Antibody side chains against Type VI secretion amidase effector 2

The target is the bacterial Type VI secretion amidase effector 2 protein: MPYVYANAKALQDTEKVGNHHQCVELIQHYIRVGQASTWQQGAAVFGNKNIEVGTVIATFVNGRYPNHNSGNHAAFFLGQDTGGIWVMDQWKDDIAKPRVSKRYIRKLHNGSVRSDGTYIRMSNNAEAYFIVE

The starting antibody Fv, numbered sequentially along each chain, is: VH: EVQLVQSGAEVKKPGSSVKVSCKASGGNFGDSIISWVRQAPGQGLEWMGGIYPGDDDTNYAQKFQGRVTITADESTSTAYMELSSLRSEDTAVYYCARDEDNSMDDLLHSWGQGTLVTVSS VL: NFMLTQPHSVSESPGKTVTISCTRSSGSLERNEVYWYQQRPGSAPTTVIYRKKSAHSGVPDRFSGSIDSSSNSASLTISGLKTEDEADYYCQSFDDANEVMVFGGGTKLTVL

Folding the sequences together gives this model.
Amino acid sequence: MPYVYANAKALQDTEKVGNHHQCVELIQHYIRVGQASTWQQGAAVFGNKNIEVGTVIATFVNGRYPNHNSGNHAAFFLGQDTGGIWVMDQWKDDIAKPRVSKRYIRKLHNGSVRSDGTYIRMSNNAEAYFIVE
Amino acid sequence: EVQLVQSGAEVKKPGSSVKVSCKASGGNFGDSIISWVRQAPGQGLEWMGGIYPGDDDTNYAQKFQGRVTITADESTSTAYMELSSLRSEDTAVYYCARDEDNSMDDLLHSWGQGTLVTVSS
Amino acid sequence: NFMLTQPHSVSESPGKTVTISCTRSSGSLERNEVYWYQQRPGSAPTTVIYRKKSAHSGVPDRFSGSIDSSSNSASLTISGLKTEDEADYYCQSFDDANEVMVFGGGTKLTVL
């Protein structure tokens, strides 16, 4: 069952949250989703017309949110068009991302999936995002 | 640290082809995007196309579609740009540039030194 | 298709501040950030990274970037100008519809 934070749009320009300003900490601060290690890969986000604003989305590897230092990302879904998705997120870099803010994540050319099924540029590829369940 | 080293300058006749190489060191070549950008004398930067070496997916600017071929070899961490049917207007410095993986942005982080291609009869 | 329009040239004295603009003709800059590259005479371009708000990673603090959504333009601001800043500056963004990179025409900065 998807997790939805209805007030996700209102987070624009708010202070980053969590002890480490990690992307997952934003999600866990505003909605009860459990530990990221328990998240299940739901439906694909890009091209899916039935996603509510505020739905928790993330990148997955082999059906799981991996415990890696980079390449993973989680955010609130805000909308999409044919070229990509809009999200509300944060991450650690205080210079590049000083506050919680919306951003556009474009799709990459021709799907951009490696032979092992992982997505090229994963956190910056609209097609790499799935609903968290 | 990513470094990009390109092949040497070339002089070509109209109607011929040129193939420029770009060898990358550092970073993860398969997860990067390699772009080719040219600059005619006294002119600005012009994007020609790019490749995702991990799946060999290419994209070309419409102006060069049909004349440019970009390839990559992950085993040697080398990208190639071949431009055919050369004209005098193709005289330019050709740069490769690399977007590094794990970046939260879509910019060209590293640039090669450039390869001068001169097309004259 | 869109264009990124830059002034042809700008000039200012050492120690002063200059701003180089980059205006997108159609579509929103909010979709795709604008990035800046510096090219000194006779050299390859080098990356001067600018996001919507500020420069980062290896760029002097006196270089900063901004985006104005209402005018659909980005700006590179260089304060405390030094003679070494004399260069050509290019903005760049991504065209989602055609899946290509777009460069501005370039701005020649002269430091008098």

Every structure and outcome here is a computed prediction, not a laboratory measurement.

VH I33T with VL D96L seems to diminish predicted affinity. In the starting design, VH I33 rests against target R121, and VL D96 grazes target Y104 and R106. The variant cannot be placed reliably on the target, so neither change can be singled out. The start remains the running best.

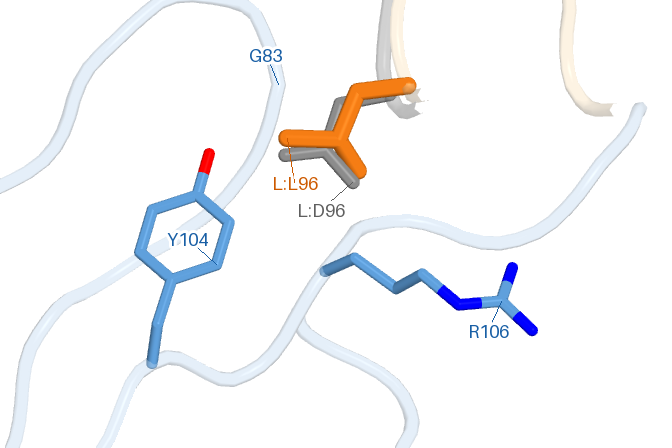
VL D96L beside target G83, Y104 and R106, with the old side chain gray, the new one orange and target residues blue. In every panel, a dashed line is a polar contact in that particular model; the text goes by what most predictions agree on, which may be fewer bonds.

Per the model, binding after VH D31G with VL N32R moves downward. Glycine removes the carboxylate that pairs with target R114, while arginine puts a positive charge where VL N32 brushes target R106. Either could hurt, but there is no dependable pose to check.

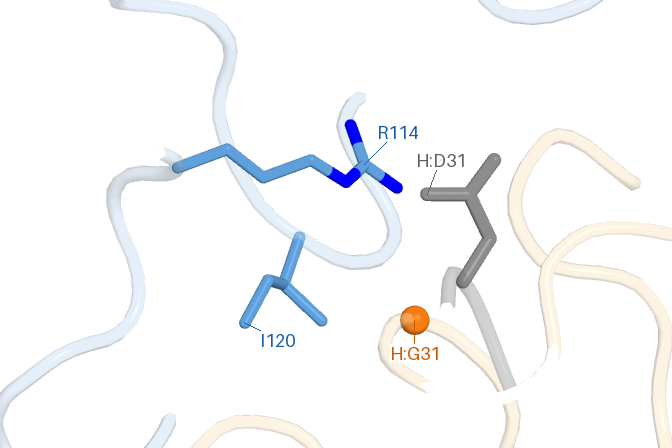
VH D31G with target R114 and I120.

For VH I33D/H109R, predicted binding improves on the running best. VH D33 replaces simple packing against target R121 with a salt bridge, and VH R109 pairs with target D93, where histidine had no steady partner. The pose shifts: VH Y52 moves from target L108 to R121, and VH D55 takes over the bridge to target R114 from VH D31. The two new charge pairs plausibly explain the gain, and both changes are carried forward.

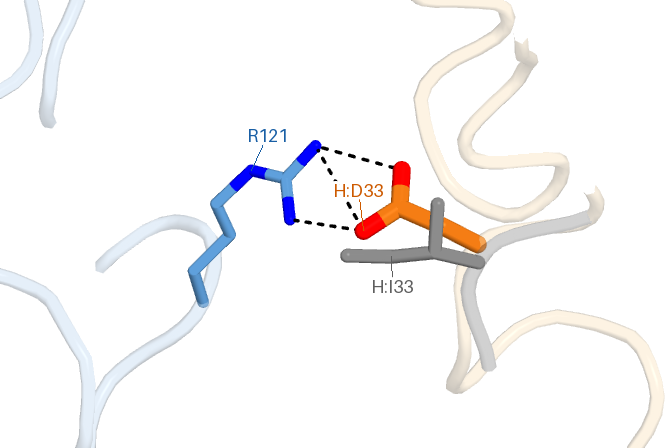
VH I33D with target R121, the old binder laid onto the new pose.

I'd call VH D33T with VL D96R a heavy loser for predicted binding. Threonine cannot keep the salt bridge to target R121, and arginine replaces an aspartate lying against target R106. Lost attraction and added repulsion are both reasonable suspects, though the model finds no convincing placement.

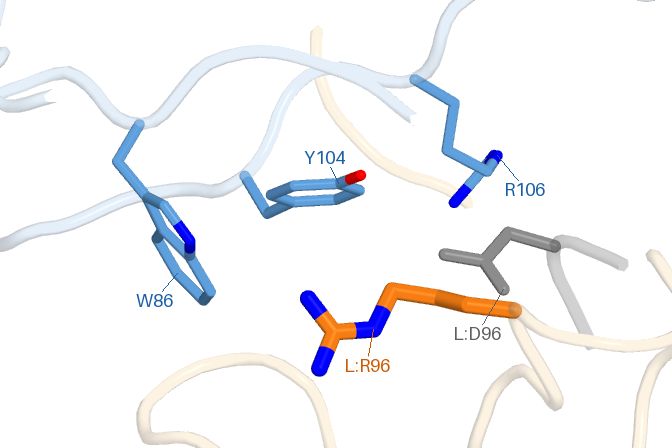
VL D96R with target W86, Y104 and R106.

Taken alone, the VL S54P variant is expected to bind less tightly than the running best. Neither serine nor proline holds a target contact here, yet the pose shifts, and the bridge to target R114 passes from VH D55 back to VH D31. Proline may distort CDR-L2, but direct contacts do not explain the loss.

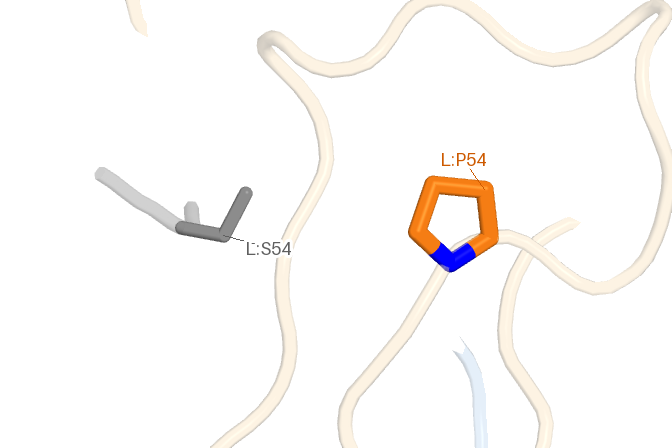
VL S54P, the old binder laid onto the new pose, with no target residue close enough to draw.

VH D101L: a worse binder in the prediction. Neither side chain touches the target steadily, but neighboring VH N102 loses its packing against target G71. The aspartate may therefore help indirectly, by supporting the shape of CDR-H3.

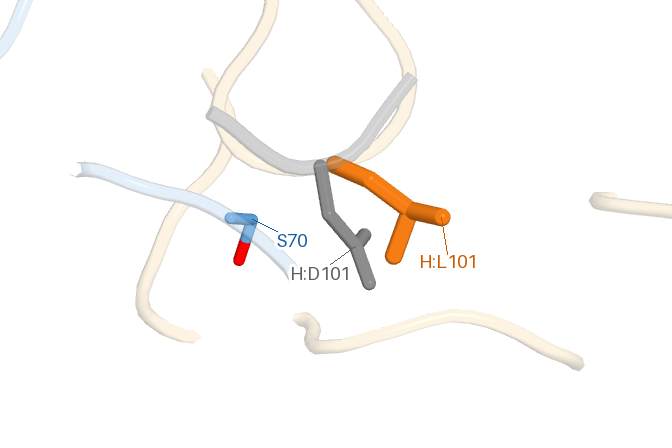
VH D101L with target S70.

VH D55R/N59Y seems to lower modelled affinity. VH R55 keeps the contact with target I120 but trades the salt bridge to target R114 for a hydrogen bond to the backbone of target V113. VH N59 only skims target N110, and its replacement only skims target R121. VH N102 also loses contacts with target S70 and G71. Reversing a charge beside an arginine is a likely cost, although it is not tested alone.

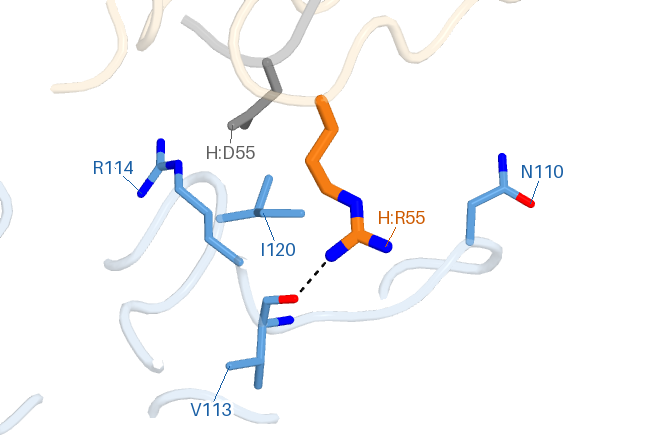
VH D55R with target N110, V113, R114 and I120.

Per the model, binding after VH M104D with VL D96M moves sharply downward. VH M104 nestles among target H73, W91, R103 and S123, where a short, charged aspartate would probably be costly to bury. The VL change also removes an acid beside target R106. No trustworthy pose emerges, and the blame cannot be divided.

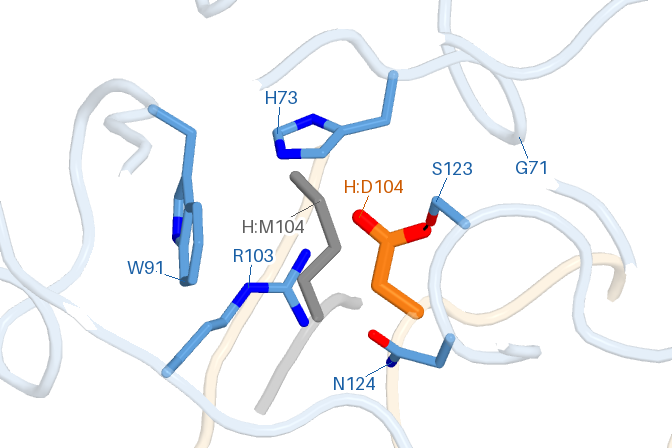
VH M104D with target G71, H73, W91, R103, S123 and N124.

For VH R109M, predicted binding deteriorates greatly. The salt bridge to target D93 disappears, methionine finds no lasting contact, and the pose shifts, with VH D31 and Y52 resuming contacts seen at the start. Methionine is long but neutral, so this single change suggests that the positive charge matters.

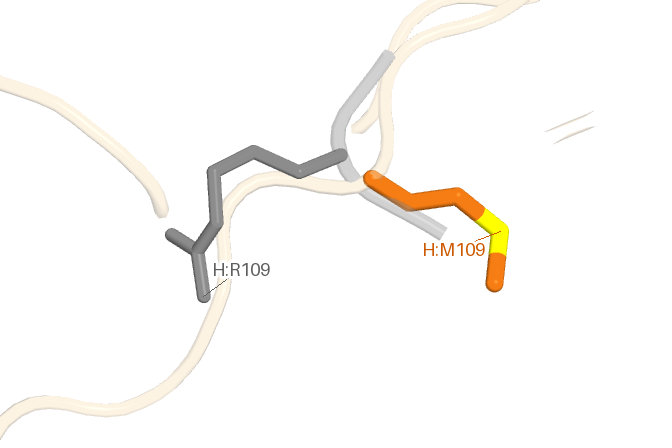
VH R109M, the old binder laid onto the new pose, with no target residue near enough to draw.

I'd call VH N102D a winner for predicted binding. Asparagine hydrogen-bonds to target S70 and lies against S70 and G71. Aspartate stays against target S70 and bonds to the backbone of G71, while VL D96 gains contact with target Y104. A carboxylate is a good acceptor for a backbone NH, which may explain the benefit. The change joins the running best.

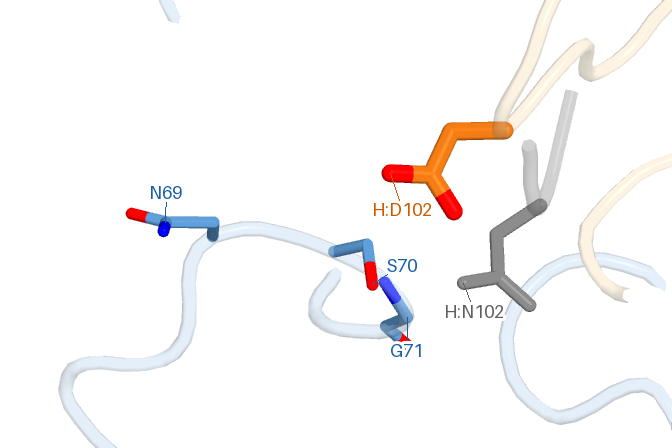
VH N102D with target N69, S70 and G71.

Taken alone, the VL A97L variant is predicted to bind about as tightly as the running best. Both residues hydrogen-bond to target H109 through their own backbone, so the larger side chain apparently adds little. Alanine stays.

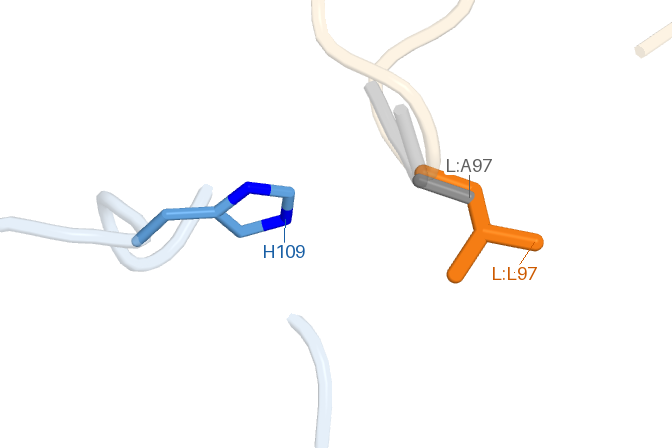
VL A97L with target H109.

VH D33L: a far worse binder, as computed. Leucine gives up the salt bridge to target R121 and makes no stable contact in return, and VL D96 comes away from target Y104 and R106. Since leucine branches much as aspartate does, the missing charge is the likely cause.

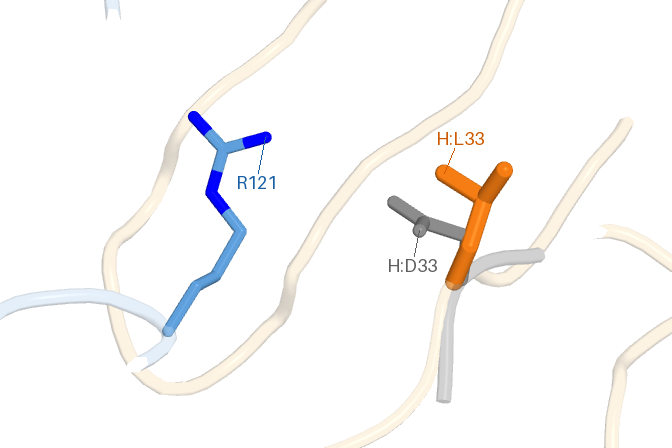
VH D33L with target R121.

VH R109N with VL E99Y seems to weaken predicted affinity. VH N109 loses the bridge to target D93 and merely brushes target I95. VL Y99 lies against target R106, L108 and H109, but lacks the glutamate's salt bridge to R106 and its hydrogen bond to that histidine's backbone. Target R106 picks up VH D106 and VL N32 as partners, apparently too little to offset the losses.

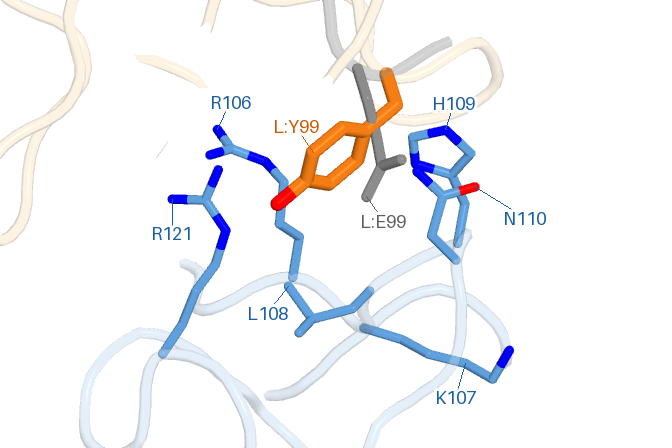
VL E99Y with target R106, K107, L108, H109, N110 and R121.

Per the model, binding after VL S57R/F94I falls below the running best. VL position 57 has no steady target contact with either residue. VL F94 leans on target R106, whereas isoleucine loses that contact, and the antibody adopts a different pose. A flat ring may suit the arginine better, though the paired change leaves this uncertain.

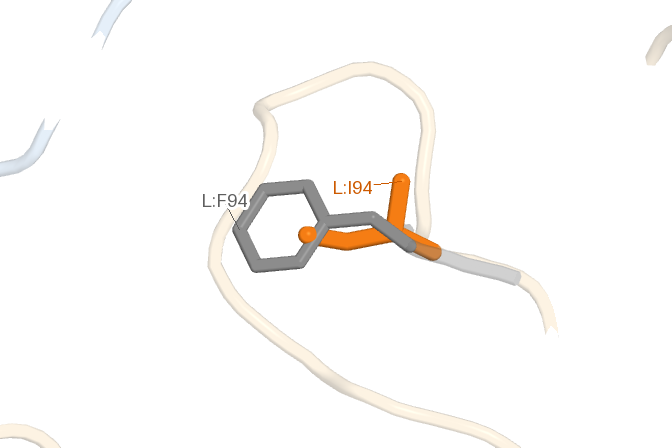
VL F94I, the old binder laid onto the new pose, with no target residue within drawing range.

For VH D57G with VL S54R, predicted binding deteriorates severely. In the running best, VH D57 makes a second salt bridge to target R121, which glycine cannot supply, while VL S54 has no regular target partner. The variant has no reliable pose. The lost bridge is a tempting explanation, but VL S54P has already shown that the other position can matter too.

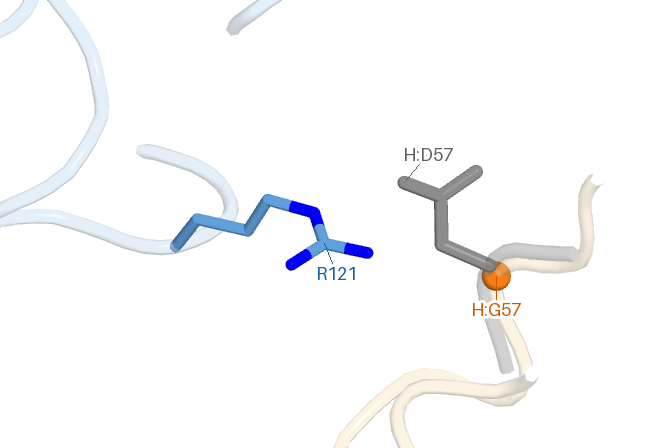
VH D57G with target R121, the variant laid onto the earlier design's pose.

I'd call VH M104P with VL R31K a loser by a wide margin in the model. VL K31 preserves the arginine's bridge to target D81 and its packing with target W86 and Y104. VH P104 keeps only target W91 of methionine's four partners and loses the backbone hydrogen bond to target R103. The pose shifts, and VH D57 no longer bridges to target R121. The contacts point toward proline, without clearing lysine.

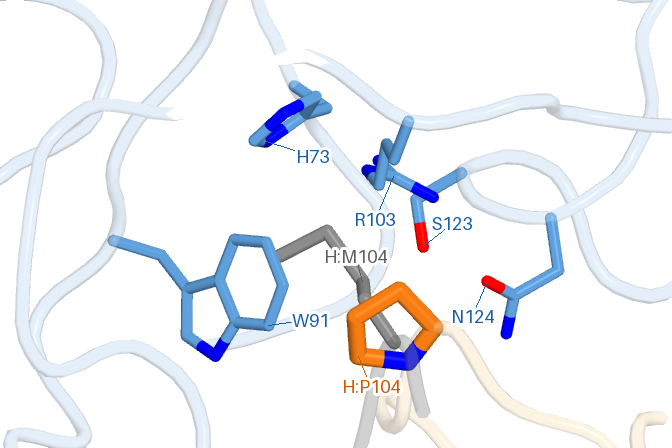
VH M104P with target H73, W91, R103, S123 and N124.

Taken together, VH D105T and VL Y50L are expected to give tighter binding than the running best. VH D105 touches target A96 but sits near the like charge of target D93, whereas neutral threonine settles against target W91. Neither residue at VL framework position 50 contacts the target steadily. Elsewhere, VL D96 gains a backbone hydrogen bond to target H109, and VH M104 lets go of target S123. Relief of repulsion is a plausible reason for the gain, but is not isolated. Both changes are kept.

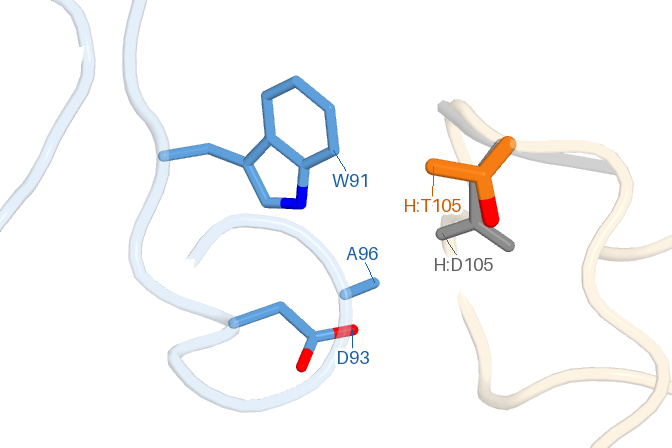
VH D105T with target W91, D93 and A96.

The overall best carries VH I33D/N102D/D105T/H109R and VL Y50L. It has a confidently modelled interface and is predicted to bind far better than the start. Its sequence is: VH: EVQLVQSGAEVKKPGSSVKVSCKASGGNFGDSDISWVRQAPGQGLEWMGGIYPGDDDTNYAQKFQGRVTITADESTSTAYMELSSLRSEDTAVYYCARDEDDSMTDLLRSWGQGTLVTVSS VL: NFMLTQPHSVSESPGKTVTISCTRSSGSLERNEVYWYQQRPGSAPTTVILRKKSAHSGVPDRFSGSIDSSSNSASLTISGLKTEDEADYYCQSFDDANEVMVFGGGTKLTVL

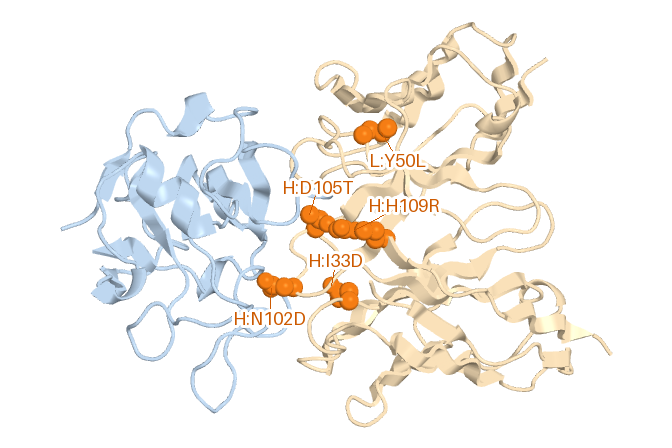
The final complex, with the target pale blue, the binder pale orange and side chains that differ from the start as orange spheres.

Against this target, the predictions favor matching charge locally. Target R121 and R114 call for acids at VH 33, 55 and 57, and target R106 is met by VL E99, D96 and the ring of F94. Target D93 favors arginine at VH 109 and probably a neutral residue such as threonine at VH 105, while target D81 pairs with a base at VL 31. Single changes support VH D33 and R109 most strongly, and also favor aspartate at VH 102, beside the backbone of target G71.

Among these charges, the predictions favor a flexible hydrophobic side chain, methionine, at VH 104 against target H73, W91 and R103. They disfavor trading salt bridges for neutral side chains or bringing like charges together. Loop positions without steady target contacts also need care, since proline at VL 54 and leucine at VH 101 each lower predicted binding.